The binder covers a surface formed mostly by the strands and adjoining loops of a TusA-related sulfurtransferase from Gammaproteobacteria, where hydrophobic side chains lie among charged ones. It is a nanobody of 114 residues, numbered sequentially along its chain rather than by an antibody convention. All structures and binding outcomes described here are computed, and none comes from a laboratory measurement.

Target sequence: MQHTPTETEITELLDASGLSCPLPLLKAKQALSQMAPGEVLKVIATDAGSVRDFRVYVDNSDHEMVDSFTEGECYIHIIRRGKVMQKGSKSLNA

Starting binder sequence: QVQLVESGGGLVQVGGSLRLSCVVSGSISSTYVVGWYRQAPGKRREMVADITSNDITLYAGSVKGRFTISRDNAKKTSYLQMNNVKPEDTGVYYCRLGSFRLYWGQGTQVTVSS

Each candidate is made from, and compared with, the best design so far, called the incumbent. Changes carry forward only where stated.

## Candidate 1

Binder arginine 101, in CDR3, changes to leucine. The arginine makes a backbone hydrogen bond with target Glu12. Judged against the incumbent, the predicted hold on the target is far looser. No reliable binding arrangement emerges, so there are no new contacts to explain the loss.

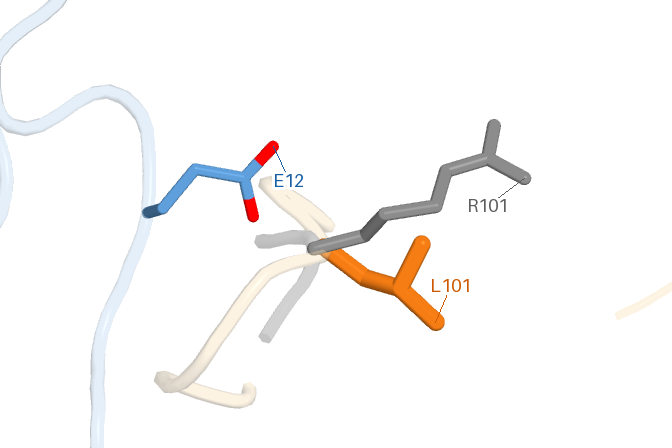
Arginine 101 (gray) to leucine (orange), overlaid on the incumbent's pose, with target Glu12 (blue). Here and below, any dashes link polar atoms that lie close in one sampled model; the discussion ignores those that don't recur across predictions.

## Candidate 2

The same binder residue beside target Glu12, arginine 101, changes to tyrosine. With this change, binding is expected to weaken greatly. The binder again cannot be placed with confidence. Both replacements remove a positive charge, which may matter near this acidic residue.

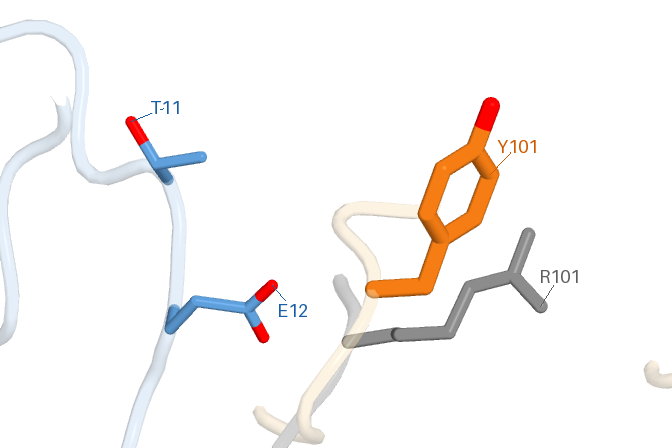
Arginine 101 to tyrosine, overlaid on the incumbent's pose, with target Thr11 and Glu12.

## Candidate 3

Binder valine 33 (CDR1) changes to isoleucine, and threonine 52 (CDR2) to valine. Both original residues contact target Asp15 and Ile44, with Val33 also reaching target Leu13 and Thr52 target Ser17. The computed verdict is neutral for binding.

Ile33 keeps only Asp15, Val52 loses Ser17, and binder Asn54 loses its hydrogen bond to Ser17. Meanwhile, binder Ser99 gains a hydrogen bond to the Asp15 backbone, and binder Phe100 reaches target Glu12 and Met35. Gains and losses may cancel.

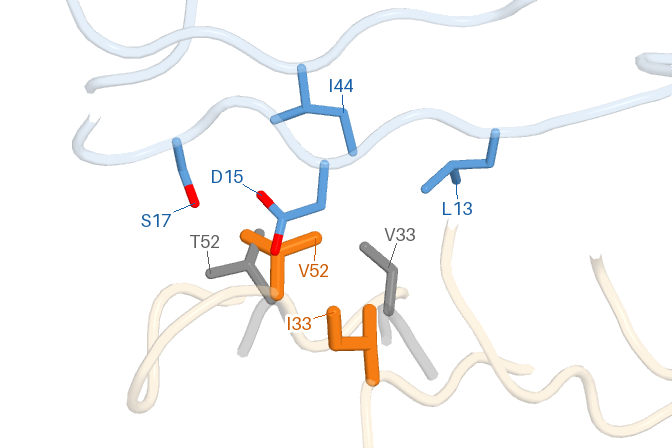
Valine 33 to isoleucine and threonine 52 to valine, with target Leu13, Asp15, Ser17 and Ile44.

## Candidate 4

Binder asparagine 54 (CDR2) changes to glycine, and phenylalanine 100 (CDR3) to leucine. Asn54 hydrogen-bonds to target Ser17, while Phe100 pairs its backbone with that of target Leu13 and rests against target Ala31. The modelled hold is neither firmer nor looser than the incumbent's.

Leu100 keeps the backbone bond and now lies against target Leu14. Gly54 has no lasting contact, and binder Thr52 and Ile56 lose target Ile44 and Cys74, respectively. Losses in CDR2 could mask a gain in CDR3, but this pair cannot separate them.

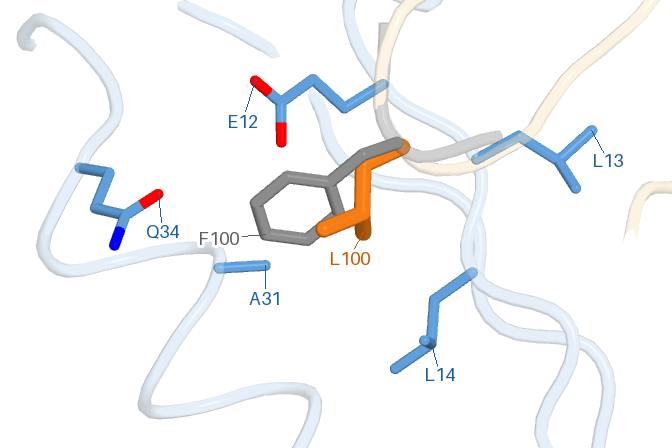
Phenylalanine 100 to leucine, with target Leu13, Leu14 and Ala31.

## Candidate 5

In CDR2, binder asparagine 54 changes to threonine, and isoleucine 56 to alanine. Asn54 hydrogen-bonds to target Ser17, and Ile56 touches target Cys74. With both changes, binding is predicted to improve, and this candidate becomes the incumbent.

Thr54 keeps the hydrogen bond and also packs against Ser17, while Ala56 only grazes target Thr46 and Cys74. Threonine's compact pairing of a hydroxyl and a methyl may suit this loop, although neither change can be credited alone.

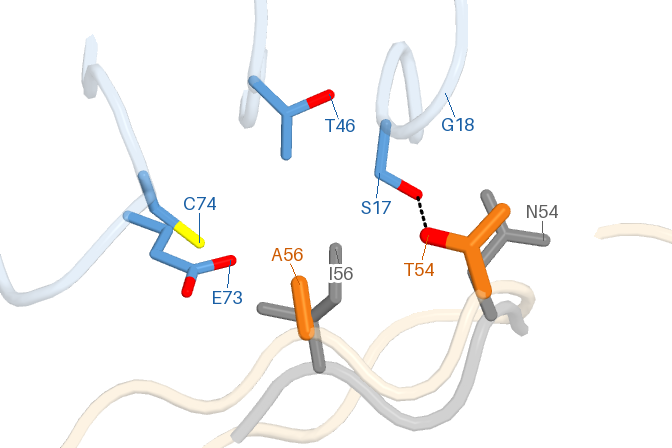
Asparagine 54 to threonine and isoleucine 56 to alanine, with target Ser17, Thr46 and Cys74.

## Candidate 6

Binder phenylalanine 100 changes to leucine, this time alone. In the incumbent, Phe100 contacts target Glu12 and Ala31 and shares a backbone hydrogen bond with target Leu13. The computed effect is stabilizing for binding, and Leu100 carries forward with Thr54 and Ala56.

The backbone bond persists, and the side chain settles against target Leu14. A smaller aliphatic group probably fits beside this hydrophobic strand residue better than a rigid ring does.

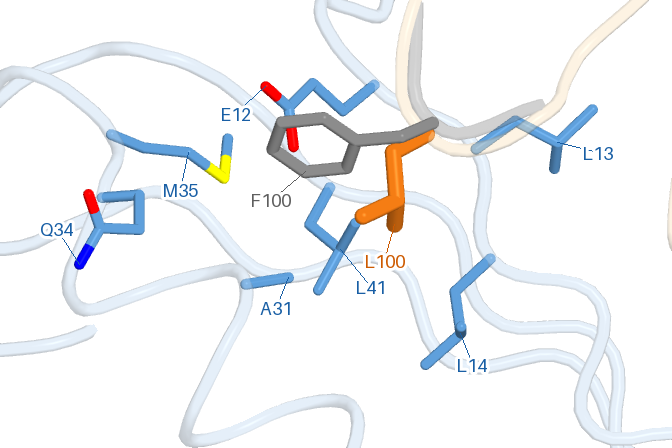
Phenylalanine 100 to leucine, with target Glu12, Leu13, Leu14 and Ala31.

## Candidate 7

In CDR3, binder glycine 98 changes to glutamate, and serine 99 to arginine. Both original residues only brush target Leu13. Relative to the incumbent, the predicted hold is much looser, and no dependable complex is found. Large charged groups may be unwelcome beside Leu13, or the loop may need glycine's flexibility.

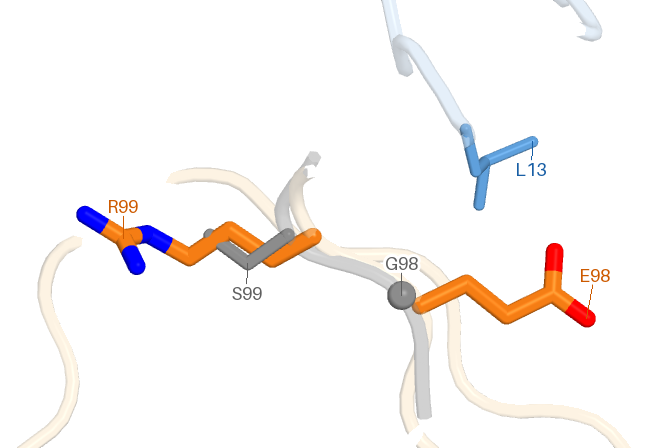
Glycine 98 to glutamate and serine 99 to arginine, overlaid on the incumbent's pose, with target Leu13.

## Candidate 8

Binder alanine 56 changes to serine, and arginine 96 (CDR3) to histidine. In the current incumbent, Ala56 rests against target Glu73, and Arg96 lies near the like charge of target Lys42. If both changes are introduced, binding is expected to weaken sharply.

Ser56 skims target Thr46 and Cys74, His96 scarcely reaches target Leu13, and binder Arg44 gains contact with target Glu7. Any relief of charge repulsion appears to be outweighed, though either change could be responsible.

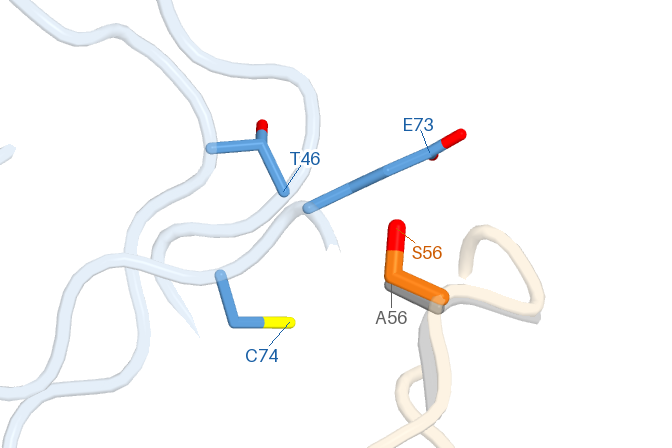
Alanine 56 to serine, with target Thr46, Glu73 and Cys74.

## Candidate 9

In CDR2, binder serine 53 changes to histidine, and leucine 58 to valine. Ser53 makes backbone and side-chain hydrogen bonds to target Asp15, and Leu58 covers target Ile44, Glu71, Cys74 and Ile76. The pair is predicted to be neutral for binding.

His53 keeps both bonds, adds one to target Ser17 and presses against Asp15, as binder Thr31 now does. The shorter Val58 loses Ile44 and Ile76. Added polar contact may offset lost hydrophobic packing.

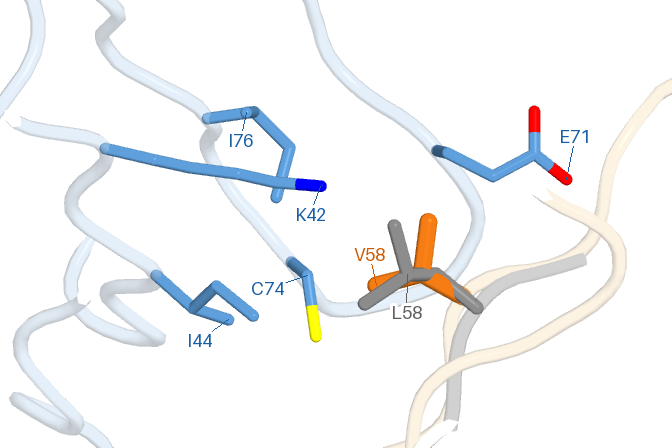
Leucine 58 to valine, with target Ile44, Glu71, Cys74 and Ile76.

## Candidate 10

Binder tyrosine 32, a CDR1 residue in faint contact with target Asp15, changes to phenylalanine. The modelled hold is looser than the incumbent's. Phe32 makes the same marginal contact, and binder Arg44 gains one with target Thr6. These contacts do not explain the cost of removing the hydroxyl.

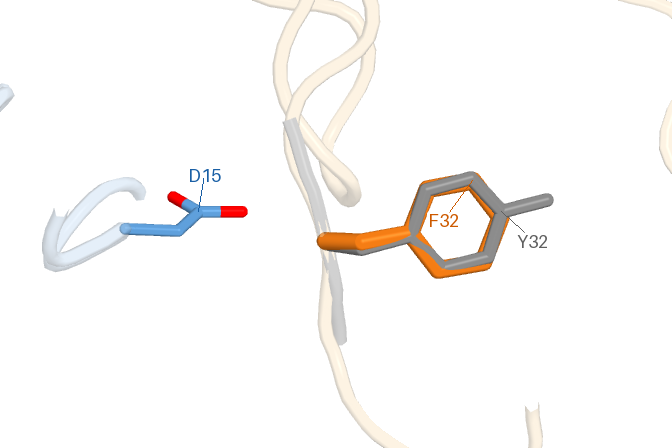
Tyrosine 32 to phenylalanine, with target Asp15.

## Candidate 11

Binder arginine 96, near target Lys42, changes to phenylalanine. With this change, binding is predicted to weaken. Phe96 removes the like-charge pairing and lies against target Leu13, so the contacts offer no clear cause. Taken with candidate 8, this suggests another role for arginine, perhaps in supporting CDR3 or complementing a largely acidic site.

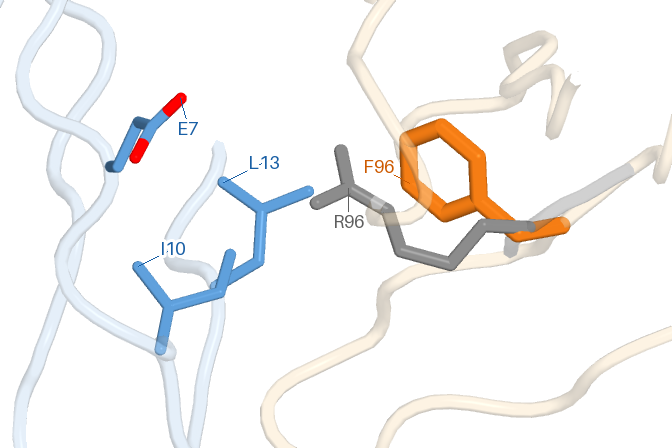
Arginine 96 to phenylalanine, with target Glu7, Ile10 and Leu13.

## Candidate 12

Binder leucine 58, which covers target Ile44, Glu71, Cys74 and Ile76, changes to isoleucine. The computed verdict is neutral for binding. Ile58 retains all but Ile76, suggesting that the patch tolerates different branching in an aliphatic side chain of equal size.

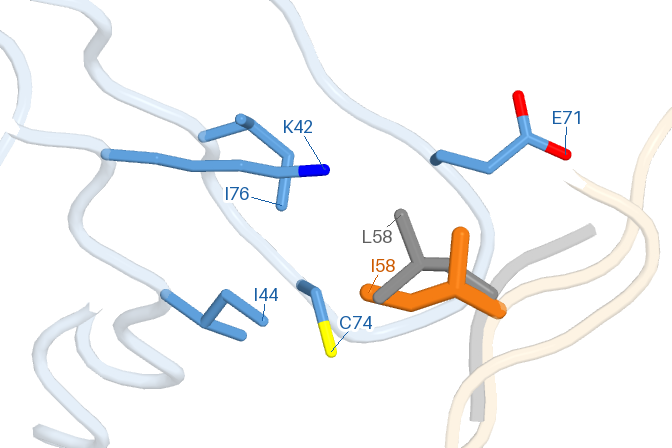
Leucine 58 to isoleucine, with target Ile44, Glu71, Cys74 and Ile76.

## Candidate 13

Binder threonine 54 changes to serine, and leucine 58 to phenylalanine. Thr54 bonds to and packs against target Ser17, while Leu58 occupies the patch around target Ile44. Judged against the incumbent, the predicted hold is far looser.

Both new residues keep their predecessors' contacts. However, the salt bridges from binder Asp50 to target Lys42 and from binder Lys64 to target Glu71 disappear, as does the packing of binder Thr52 against Ser17. The bulky ring may shift the binder, although the serine could also contribute.

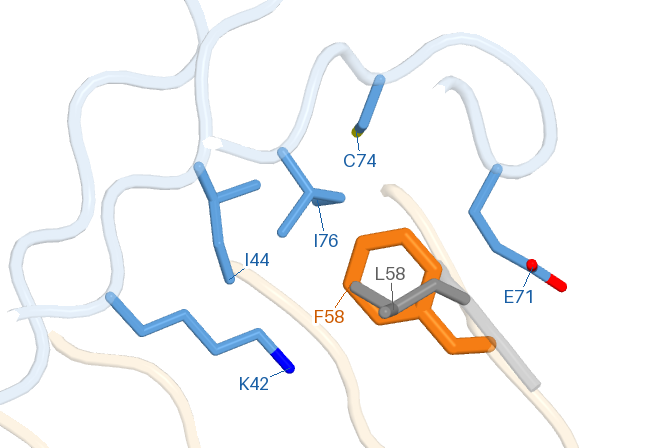
Leucine 58 to phenylalanine, with target Lys42, Ile44, Glu71, Cys74 and Ile76.

## Candidate 14

Binder valine 33, seated against target Leu13, Asp15 and Ile44, changes to tryptophan. With this change, binding is expected to weaken greatly. No trustworthy placement emerges, plausibly because a space that accepts valine or isoleucine cannot hold an indole ring.

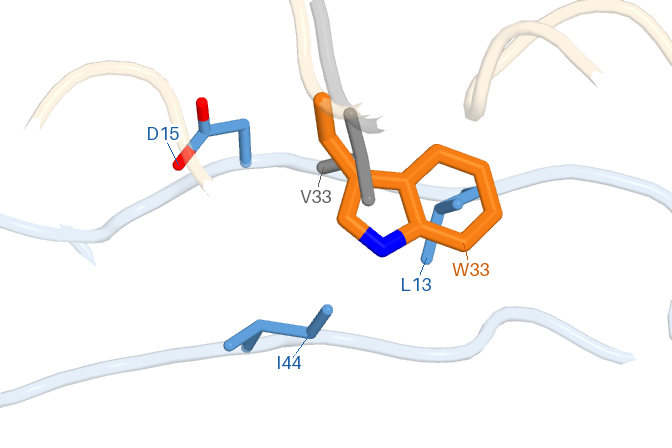
Valine 33 to tryptophan, overlaid on the incumbent's pose, with target Leu13, Asp15 and Ile44.

## Candidate 15

Binder serine 53, hydrogen-bonded to target Asp15, changes to isoleucine. The computed effect is strongly destabilizing for binding.

Ile53 touches Asp15 and keeps the backbone bond, but loses the side-chain bond. Binder Thr52 and Thr54 lose their hydrogen bonds to target Ser17, and binder Leu102 leaves target Ile10, although binder Ser99 gains a bond to the Asp15 backbone. A branched, nonpolar group beside the carboxylate probably disrupts this polar network.

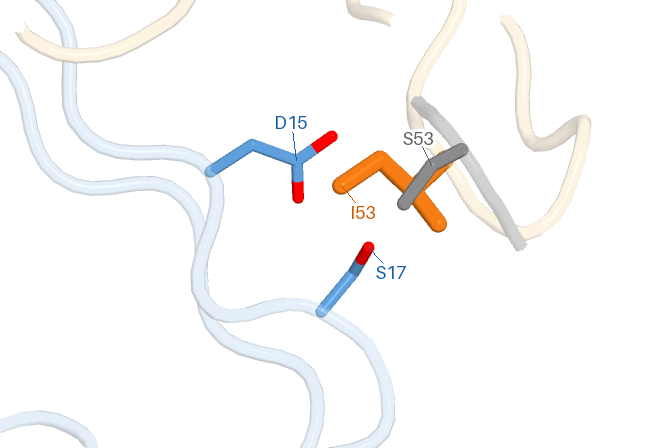
Serine 53 to isoleucine, with target Asp15 and Ser17.

## Candidate 16

Binder threonine 54, which bonds to and rests against target Ser17, changes to arginine. The modelled hold is much looser than the incumbent's, and the binding arrangement is uncertain. The long, charged side chain may not fit so close to the target's loop.

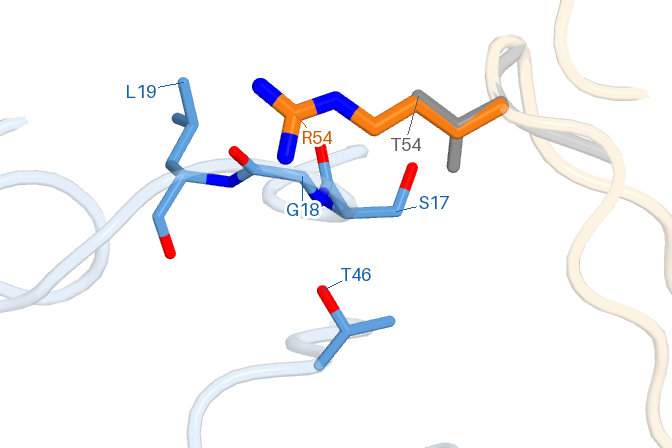
Threonine 54 to arginine, overlaid on the incumbent's pose, with target Ser17, Gly18, Leu19 and Thr46.

## Candidate 17

Binder serine 53, the hydrogen-bond partner of target Asp15, changes to threonine. If this change is introduced, binding is predicted to weaken sharply. No reliable complex results, even though a hydroxyl remains. Because isoleucine also fares badly while histidine is tolerated in candidate 9, branching at the beta carbon is a likelier obstacle than size.

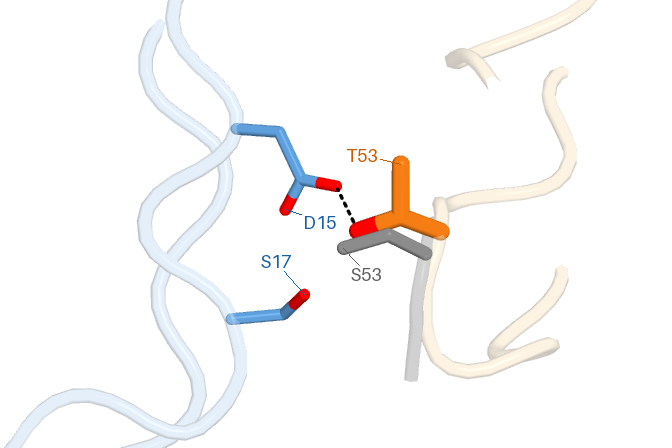
Serine 53 to threonine, overlaid on the incumbent's pose, with target Asp15 and Ser17.

## Final design and predicted preferences

Candidate 6 is the best design overall. It carries asparagine 54 to threonine, isoleucine 56 to alanine and phenylalanine 100 to leucine. Its interface is confidently modelled, and its predicted binding is far better than that of the starting design.

Final binder sequence: QVQLVESGGGLVQVGGSLRLSCVVSGSISSTYVVGWYRQAPGKRREMVADITSTDATLYAGSVKGRFTISRDNAKKTSYLQMNNVKPEDTGVYYCRLGSLRLYWGQGTQVTVSS

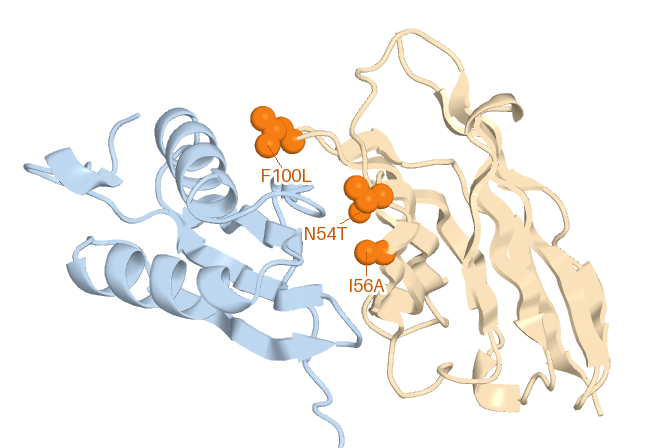
The final complex, with the target in pale blue, the binder in pale orange and the side chains that differ from the start as orange spheres.

The predictions favor compact polar residues in CDR2 facing target Asp15 and Ser17, with serine at binder position 53 and threonine at 52 and 54, accompanied by alanine at 56. Against the target's strands they favor aliphatic side chains of moderate size: valine at binder position 33, leucine or isoleucine at 58, and leucine at 100, which meets target Leu14 while its backbone pairs with target Leu13. Around this core, the favored design retains the salt bridges of binder Asp50 and Lys64, the hydrogen bond from binder Tyr37 to target Glu7, and the packing of binder Leu102.

The predictions also favor keeping binder Tyr32, Arg96 and Arg101, although their contacts do not fully explain why. They disfavor tryptophan at 33, beta-branched residues at 53 and arginine at 54. On the less certain evidence of paired changes, they also disfavor an aromatic ring at 58 and large charged residues at 98 and 99.